# Shaping a minibinder against a helical surface of RecX

The surface covered by this binder lies on RecX, a regulatory protein from Micrococcales. It is built from helices and their connecting loops, with leucine, valine, methionine and aromatic side chains set among charged and polar ones. The binder has 70 residues and meets this surface mainly through its first and third helices. All structures and binding effects described here are computed, not measured.

Target sequence: MPDIKPQEAQPQETRSQEKLEKRARNVLLFQLSRSMKTKWQLAQILEKREIPPEIAQPLLDRFEEVQLIDDSVFAAAYVRSRVEKGKSSRIISRELQQKGVDRSLVEEAVSGITREDEEKLVLELGRARWDRLASLELDARYRRVSGFLMRRGFSSSMVSSALREIRSND

Starting binder: MSDKEDQEFYISILKSRYNKYKDNPKVQKLAKKAEKAEDDGKTSKALKYLIKALQAALDYEDKKKKKKKK

The predicted pose of the binder on its target:
């Protein structure tokens, strides 16, 4: 059998790269049609789909250039959503970092949460939980509410101040 | 981020970004379809049209890069 096809390797490789790029674009567009994603999240998805990094990285950069990917907007939306759910800036920052958002963007996104805003939130959450635990002995009640607030990422000083206020008005 | 309010915010952000592509009739046509779907309360359909508009924007940006290389 004659081997007469060495010149077709170049066009075949170009078509294969074009097919891989189109598949990668469709994956990204599908994922973004479901919800906002970080650049890192989309990179992980492409890696799991076995898209070579020499195809994936330029595509992710293109999506970022046209603002289809925007980690700062992602972070802003995430902060708003999680503050409404009663999470501290510390927990929100950790979750954003786990989603691959750069530390400088995380710090910028949480900078709008004032200490006063968090103090009000700690007091509101602490009082609601305190009132629901009225049947507990005082030491157990304090420990339960303190632990609940600490797990939401509020500082120990903020938790102590809030519980001092809650108990003085009890 | 699948919260309904997060989706509405996402849609508003994407809509603001299509302003760059006023000269691209495919992008503007799809953005108009997204606005109609949004007005009808069909958030998922609106997002689908916005993503198709973003695909057209990518094609437009790719054409700009080819022209700059020449």
């Amino acid at each position: 059998m004659p081997d007469i096809k060495p010149q077709e390797a170049q066009p075949q490789e170009t078509r294969s790269q074009e097919k891989l790029e189109k598949r990668a674009r469709n994956v990204l567009l599908f994922q973004l049609s479901r919800s906002m994603k970080t650049k890192w999240q989309l990179a992980q998805i492409l890696e799991k789909r076995e898209i070579p990094p020499e195809i994936a990285q330029p595509l992710l950069d293109r999506f970022e250039e046209v603002q289809l990917i925007d980690d700062s907007v992602f972070a802003a939306a995430y902060v708003r959503s999680r503050v409404e759910k009663g999470k501290s800036s510390r927990i929100i920052s950790r979750e954003l970092q786990q989603k691959g958002v750069d530390r400088s963007l995380v710090e910028e996104a949480v900078s709008g949460i004032t200490r006063e805003d968090e103090e009000k939130l700690v007091l509101e959450l602490g009082r609601a939980r305190w009132d629901r635990l009225a049947s507990l002995e005082l030491d157990a009640r304090y420990r339960r509410v303190s632990g609940f607030l600490m797990r939401r990422g509020f500082s120990s000083s903020m938790v102590s101040s809030a519980l001092r206020e809650i108990r003085s008005n009890d | 981020m699948s919260d309904k309010e997060d989706q509405e915010f996402y849609i508003s952000i994407l809509k603001s970004r299509y302003n760059k592509y006023k000269d691209n009739p495919k992008v503007q046509k799809l953005a108009k379809k997204a606005e109609k779907a949004e007005d009808d309360g069909k958030t998922s359909k609106a997002l689908k049209y916005l993503i198709k508009a973003l695909q057209a924007a990518l094609d437009y940006e790719d054409k700009k890069k080819k022209k700059k290389k020449k």

Each design is built on, and compared with, the working design, meaning the best so far, which is initially the starting binder. Residues of the target are labelled as such, and all others belong to the binder.

## The third helix and its neighbours

The first design combines Ile51→Leu + Leu58→Glu + Lys65→Met. Ile51 rests against RecX Leu29, Leu32 and Ser33, and Leu58 against RecX Phe63 and Val66. Lys65 pairs with the target's Glu65 but lies near its like-charged Arg62.

The predicted effect is to reduce binding sharply, and the starting binder stays. No reliable bound arrangement emerges. A carboxylate facing nonpolar side chains at position 58 is a plausible cause, though the three substitutions cannot be separated.

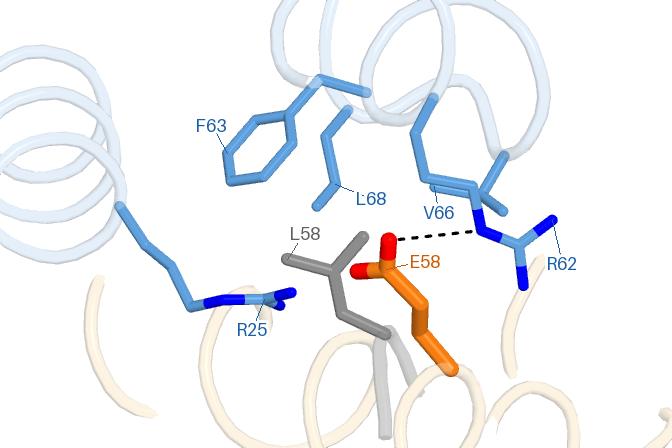
Leu58→Glu beside RecX Arg25, Arg62, Phe63, Val66 and Leu68, with the old side chain gray, the new one orange and target residues blue. The close-ups each come from a single predicted structure, whose polar contacts are dashed; some don't hold up in repeat predictions, and the text doesn't count them.

Next comes Ile51→Leu + Leu54→Trp + Lys65→Glu. Ile51 and Lys65 begin with the contacts just described, while Leu54 touches RecX Leu68.

With these in place, modelled binding is much weaker than for the working design, and none is kept. The binder's placement is too uncertain to read contacts from. Tryptophan may be too bulky here, or leucine may fit position 51 poorly.

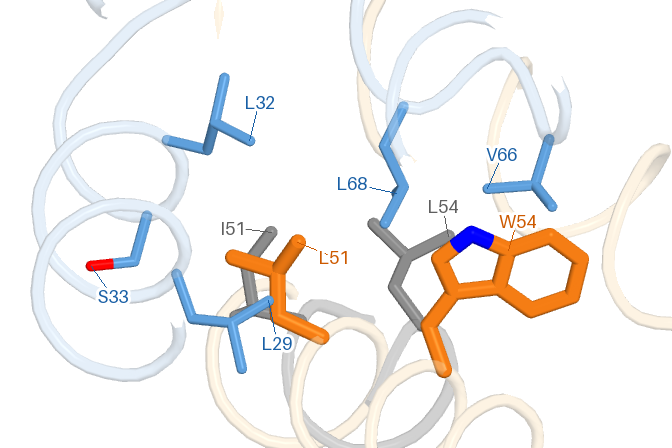
Ile51→Leu + Leu54→Trp with RecX Leu29, Leu32, Ser33, Val66 and Leu68.

Arg17→Ser + Gln55→Val + Glu61→Gln involves both contact helices. Arg17, on the first, lies against RecX Gln67 and Asp70, hydrogen bonding to the former's backbone and forming a salt bridge with the latter. On the third, Gln55 touches RecX Leu29 and Glu61 grazes RecX Arg62.

Binding is predicted to be roughly preserved, so the working design stands. Ser17 hydrogen bonds to the backbone of RecX Val66, Val55 makes only glancing contacts, and Gln61 has no lasting partner. Elsewhere, Tyr10 switches its hydrogen bond from the backbone of RecX Leu32 to that of RecX Leu68, while Leu14 and Tyr21 gain packing. This rearrangement may offset the lost salt bridge.

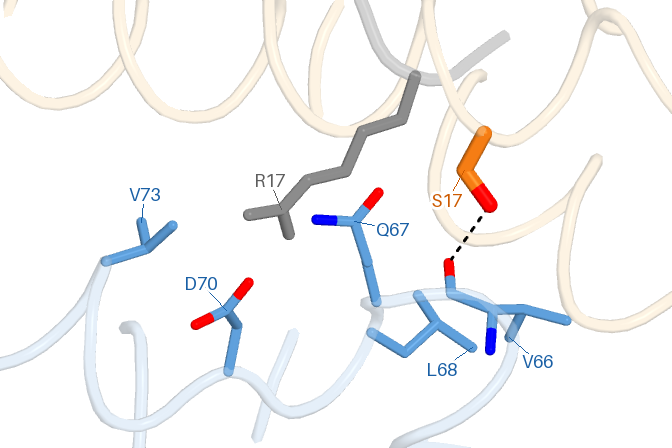
Arg17→Ser with RecX Val66, Gln67, Leu68, Asp70 and Val73.

## The amino terminus and first helix

Met1→Phe + Phe9→Met + Tyr10→Trp alters the beginning of the chain. Met1 has no consistent contact, and Phe9 lies on RecX Ala77. Tyr10 sits against the target's Ser35 and Met36 and hydrogen bonds to its Leu32 backbone.

This binder is predicted to engage RecX more tightly, and it becomes the working design. Phe1 settles among RecX Met36, Phe74, Ala77 and Tyr78, and Met9 keeps the contact with RecX Ala77. Trp10 retains the tyrosine's interactions and also leans on RecX Leu32. Nearby, Gln7 gains a hydrogen bond to the backbone of RecX Arg34, and Ile13 reaches RecX Met36. Covering a hydrophobic patch with the new phenyl ring is an attractive explanation, but the gain belongs to the set.

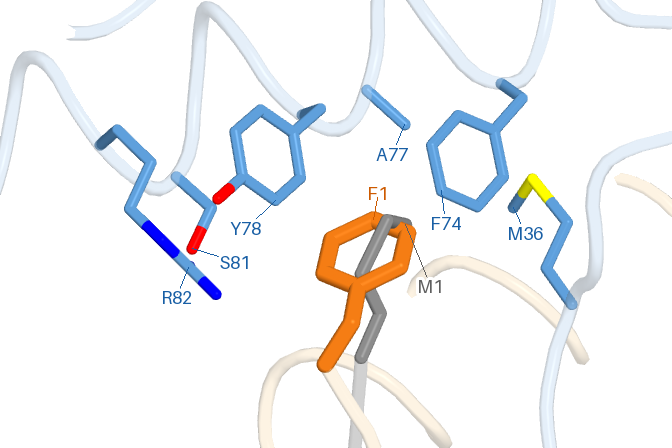
Met1→Phe with RecX Met36, Phe74, Ala77, Tyr78, Ser81 and Arg82.

Arg17→Gly, on its own, replaces the residue that bonds to the backbone of RecX Gln67 and pairs with RecX Asp70.

Computed affinity turns out lower, so arginine stays. Gly17 only brushes RecX Val66 and Gln67, and Gln7 loses its hydrogen bond. Unlike the earlier serine, glycine offers no replacement bond, and its flexibility may also loosen the helix.

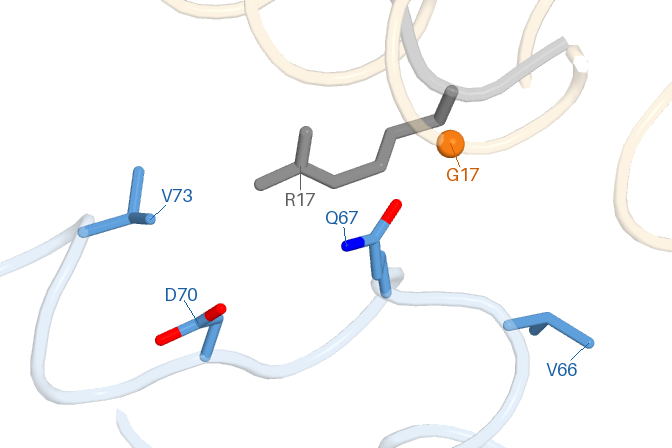
Arg17→Gly with RecX Val66, Gln67, Asp70 and Val73.

Arg17→Glu + Ala57→Leu + Tyr60→Glu changes the same arginine, along with two third-helix residues that make no regular contact with RecX.

The modelled effect is a large reduction in binding, and the design is set aside. Glu17 still touches RecX Gln67, but the salt bridge is gone. Leu57 and Glu60 find no partners, while Leu58 trades RecX Val66 for RecX Arg25. A negative charge near the target's Asp70 probably contributes, although the other substitutions could act indirectly.

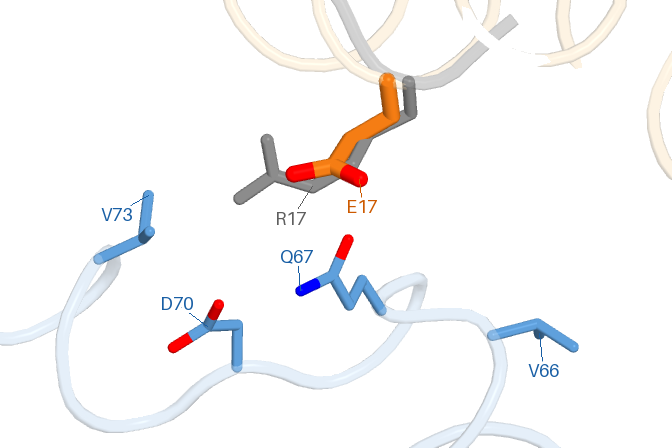
Arg17→Glu with RecX Val66, Gln67, Asp70 and Val73.

## The hydrophobic centre and its flanking charges

Trp10→Met + Arg17→Glu + Leu58→Arg spans the interface. Trp10 contacts RecX Leu32, Ser35 and Met36, and Arg17 holds RecX Gln67 and Asp70. Leu58 covers RecX Phe63 and Val66, with a backbone hydrogen bond to RecX Arg62.

With this trio in place, predicted binding is far weaker than for the working design, which is retained. No dependable complex is obtained. Removing a large ring, reversing a charge and putting another on a nonpolar patch could each be costly.

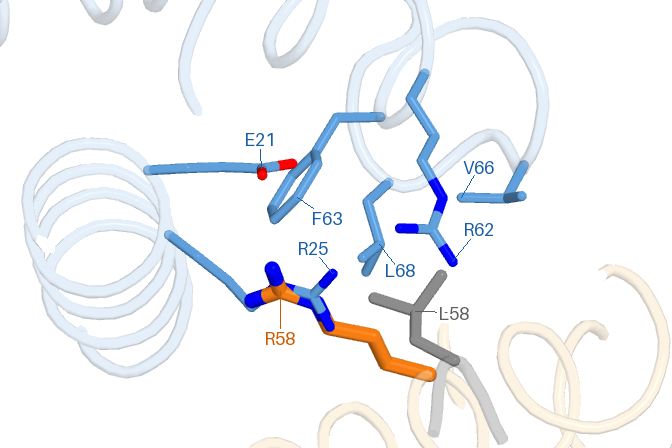
Leu58→Arg, overlaid on the earlier design's pose, with RecX Glu21, Arg25, Arg62, Phe63, Val66 and Leu68.

Leu54→Phe changes only the third-helix residue that sits on RecX Leu68.

Binding is predicted to improve, and Phe54 joins the working design. The ring meets the same target leucine, while Met9 gains contact with RecX Arg80 and Ile13 leaves RecX Met36. A broader nonpolar face probably covers the leucine more fully. Bigger need not always help, since tryptophan here was part of a much poorer design.

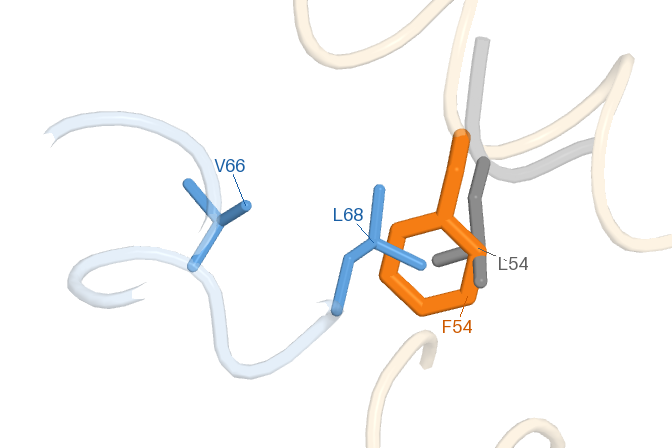
Leu54→Phe with RecX Val66 and Leu68.

Trp10→Arg exchanges the residue that lies on RecX Ser35 and Met36 and bonds to the backbone of RecX Leu32.

The resulting binder is expected to engage the target far less tightly, so tryptophan remains. The variant has no well-defined position on RecX. Arginine can donate hydrogen bonds too, but a flexible, charged chain is probably a poor substitute for a broad, rigid ring.

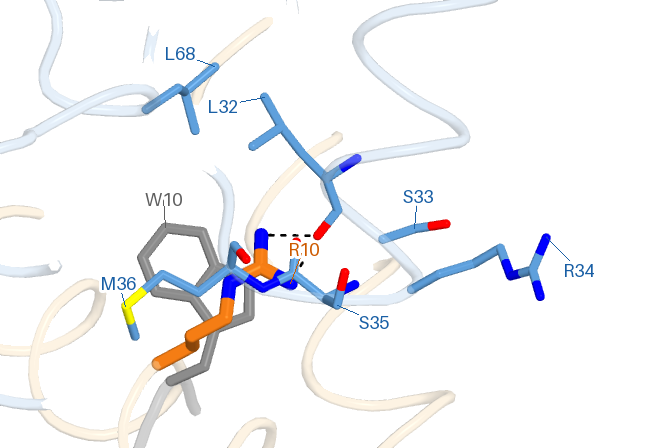
Trp10→Arg with RecX Leu32, Ser33, Arg34, Ser35, Met36 and Leu68.

Arg17→Lys + Asp59→Asn + Asp62→Glu concerns the salt bridges. Arg17 pairs with RecX Asp70, and both aspartates pair with RecX Arg25.

Predicted affinity turns out much lower, and the set is dropped. Lys17 keeps the arginine's contacts, but Asn59 loses its partner. Glu62 still reaches RecX Arg25, yet also comes close to the like-charged RecX Glu21. The contacts point toward positions 59 and 62, where seemingly conservative exchanges may remove an attraction and add a repulsion.

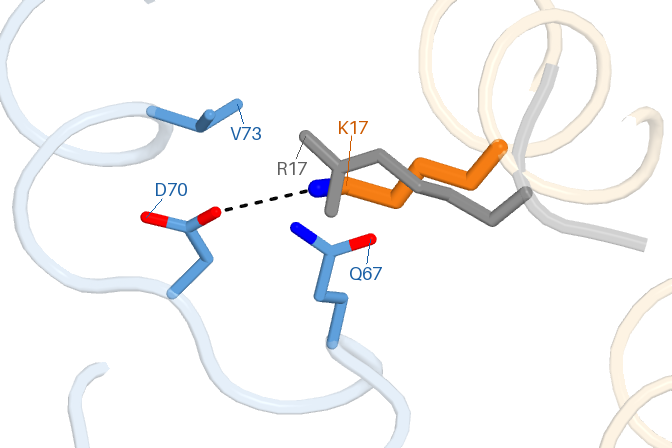
Arg17→Lys with RecX Gln67, Asp70 and Val73.

Ile51→Arg is a single substitution at the residue facing RecX Leu29, Leu32 and Ser33.

Its computed effect is to reduce binding greatly, and isoleucine is kept. There is no trustworthy bound structure to inspect. Most likely, a long, charged side chain cannot shed its water and fit against the target's leucines as a compact hydrocarbon can.

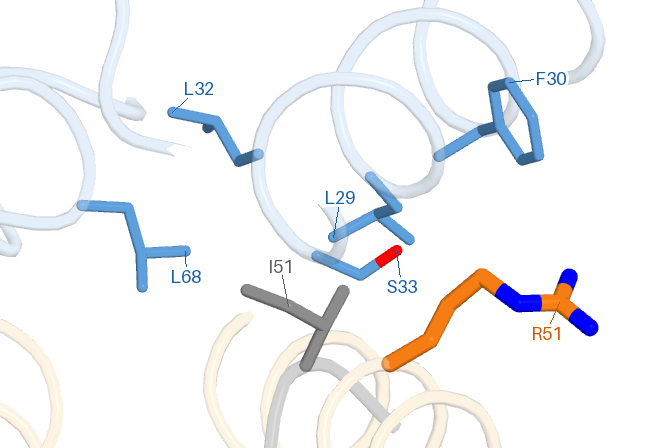
Ile51→Arg with RecX Leu29, Phe30, Leu32, Ser33 and Leu68.

Trp10→Ser returns to the ring beside RecX Leu32, Ser35 and Met36.

With serine in place, modelled binding is much weaker, and the working design is unchanged. Again the binder cannot be placed with confidence. Serine is uncharged, so this result and the arginine one together suggest that losing the ring is itself costly.

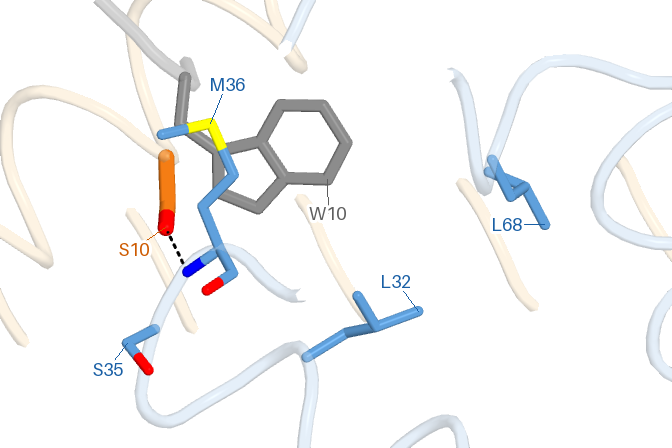
Trp10→Ser with RecX Leu32, Ser35, Met36 and Leu68.

In Ser2→Asn + Trp10→Met + Leu58→Gln, the outgoing serine lightly touches RecX Arg34 and Ser35. Trp10 has the contacts just described, and Leu58 rests on RecX Phe63 and Val66.

Binding is predicted to be severely impaired, and nothing carries forward. The bound geometry is unresolved. Methionine lacks tryptophan's flat face and hydrogen bond donor, and glutamine brings a polar amide to an oily patch, so either could be responsible.

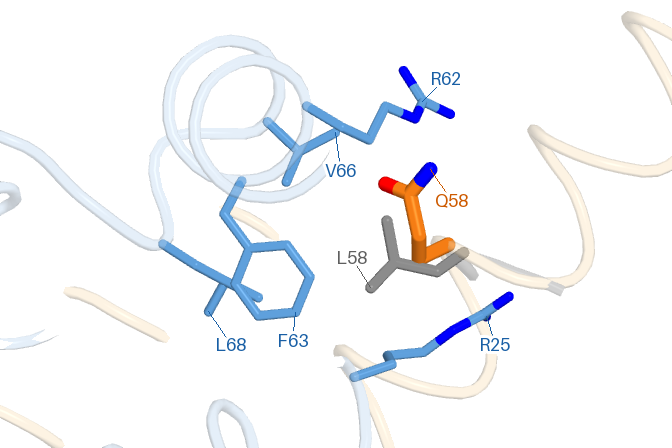
Leu58→Gln, overlaid on the earlier design's pose, with RecX Arg25, Arg62, Phe63, Val66 and Leu68.

Trp10→Tyr + Ile13→Thr + Asp59→Glu puts the original ring back beside RecX Ser35 and Met36. The outgoing Ile13 touches RecX Val73, and Asp59 pairs with RecX Arg25.

This binder is predicted to hold the target far less tightly and is not adopted. Tyr10 reproduces the tryptophan's contacts, and Thr13 still meets RecX Val73. However, Glu59 makes no stable contact, and Met9 leaves RecX Arg80. Reduced hydrophobic cover may matter, as may the salt bridge, which both replacements of Asp59 lose.

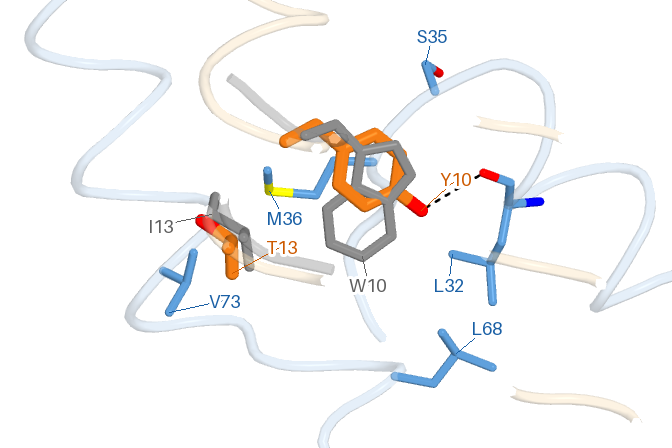
Trp10→Tyr + Ile13→Thr with RecX Leu32, Ser35, Met36, Leu68 and Val73.

## Around the target's Arg34

Ser2→Glu + Gln7→Lys + Arg17→Lys changes two residues that now only skim RecX Arg34, together with the arginine contacting RecX Gln67 and Asp70.

Computed affinity turns out higher, and all three enter the working design. Glu2 forms a salt bridge with RecX Arg34 and lies against RecX Ser35. Lys7 stays peripheral, and Lys17 preserves the arginine's contacts. Phe1 also reaches RecX Ser81, and Ile13 regains RecX Met36. The new charge pair is a likely contributor, though it is not tested alone. Lysine's presence here also supports attributing the earlier loss with Lys17 to its companion substitutions.

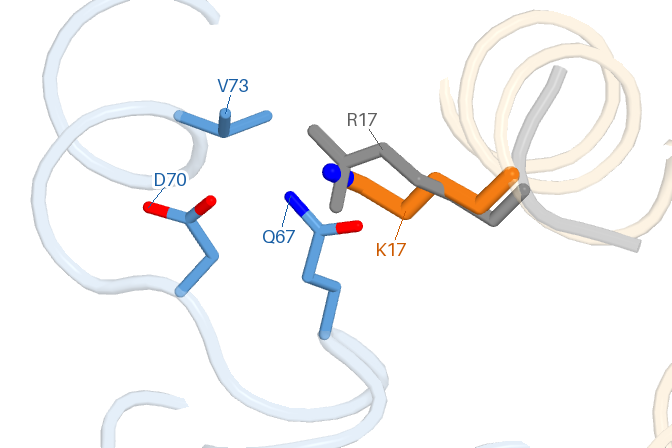
Arg17→Lys with RecX Gln67, Asp70 and Val73.

Lys7→Met + Ile51→Leu + Glu61→Asp follows. Lys7 and Glu61 make marginal contact with RecX Arg34 and Arg62, respectively, while Ile51 spans RecX Leu29, Leu32 and Ser33.

The predicted effect is to reduce binding, so the working design stays. Met7 remains marginal, and Asp61 gains a salt bridge to RecX Arg62. Leu51 no longer reaches RecX Leu29, Met9 loses RecX Arg80, and Lys17 loses its pairing with RecX Asp70. Every design containing Leu51 fares worse, suggesting that isoleucine's branching fits better, although that substitution never appears alone.

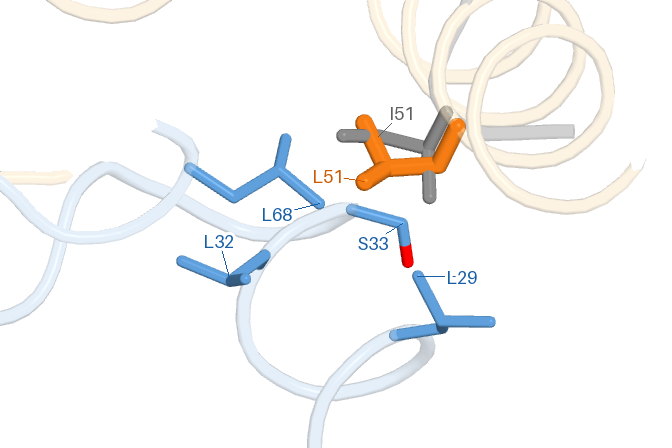
Ile51→Leu with RecX Leu29, Leu32, Ser33 and Leu68.

## The interface as a whole

The best design overall carries Met1→Phe + Ser2→Glu + Gln7→Lys + Phe9→Met + Tyr10→Trp + Arg17→Lys + Leu54→Phe. It is predicted to bind far better than the starting binder, with a confidently modelled interface.

Final binder: FEDKEDKEMWISILKSKYNKYKDNPKVQKLAKKAEKAEDDGKTSKALKYLIKAFQAALDYEDKKKKKKKK

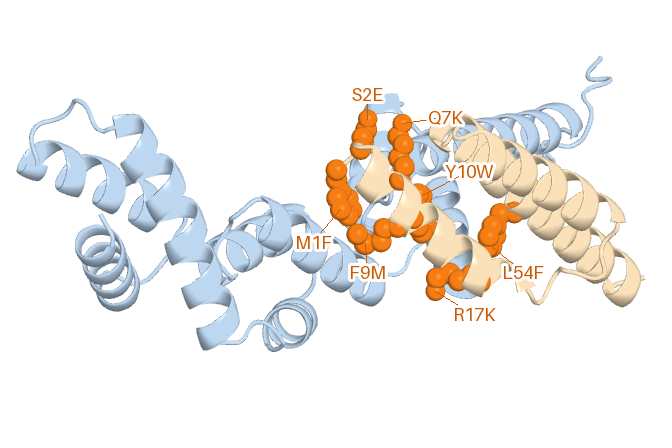
The whole final complex, with RecX pale blue, the binder pale orange and side chains that differ from the start as orange spheres.

The predictions favor a hydrophobic centre with carefully matched shapes. Trp10 supplies a large ring against RecX Ser35 and Met36 and a hydrogen bond to the target's backbone. Ile51 fits against RecX Leu29 and Leu32, and Phe54 covers RecX Leu68. Single substitutions support these three choices. Evidence from combined substitutions also favors Phe1 by RecX Phe74 and Tyr78, nonpolar residues at positions 9 and 13, and Leu58 on RecX Phe63 and Val66.

Around that centre, the predictions favor complementary charges: Glu2 for RecX Arg34, lysine or arginine at position 17 for RecX Asp70, and aspartates at 59 and 62 for RecX Arg25. They disfavor losing the ring at position 10, arginine at 51 and glycine at 17. Less certainly, because other substitutions accompany them, they also disfavor polar or charged residues at 58, glutamate at 17, leucine at 51 and replacing Asp59.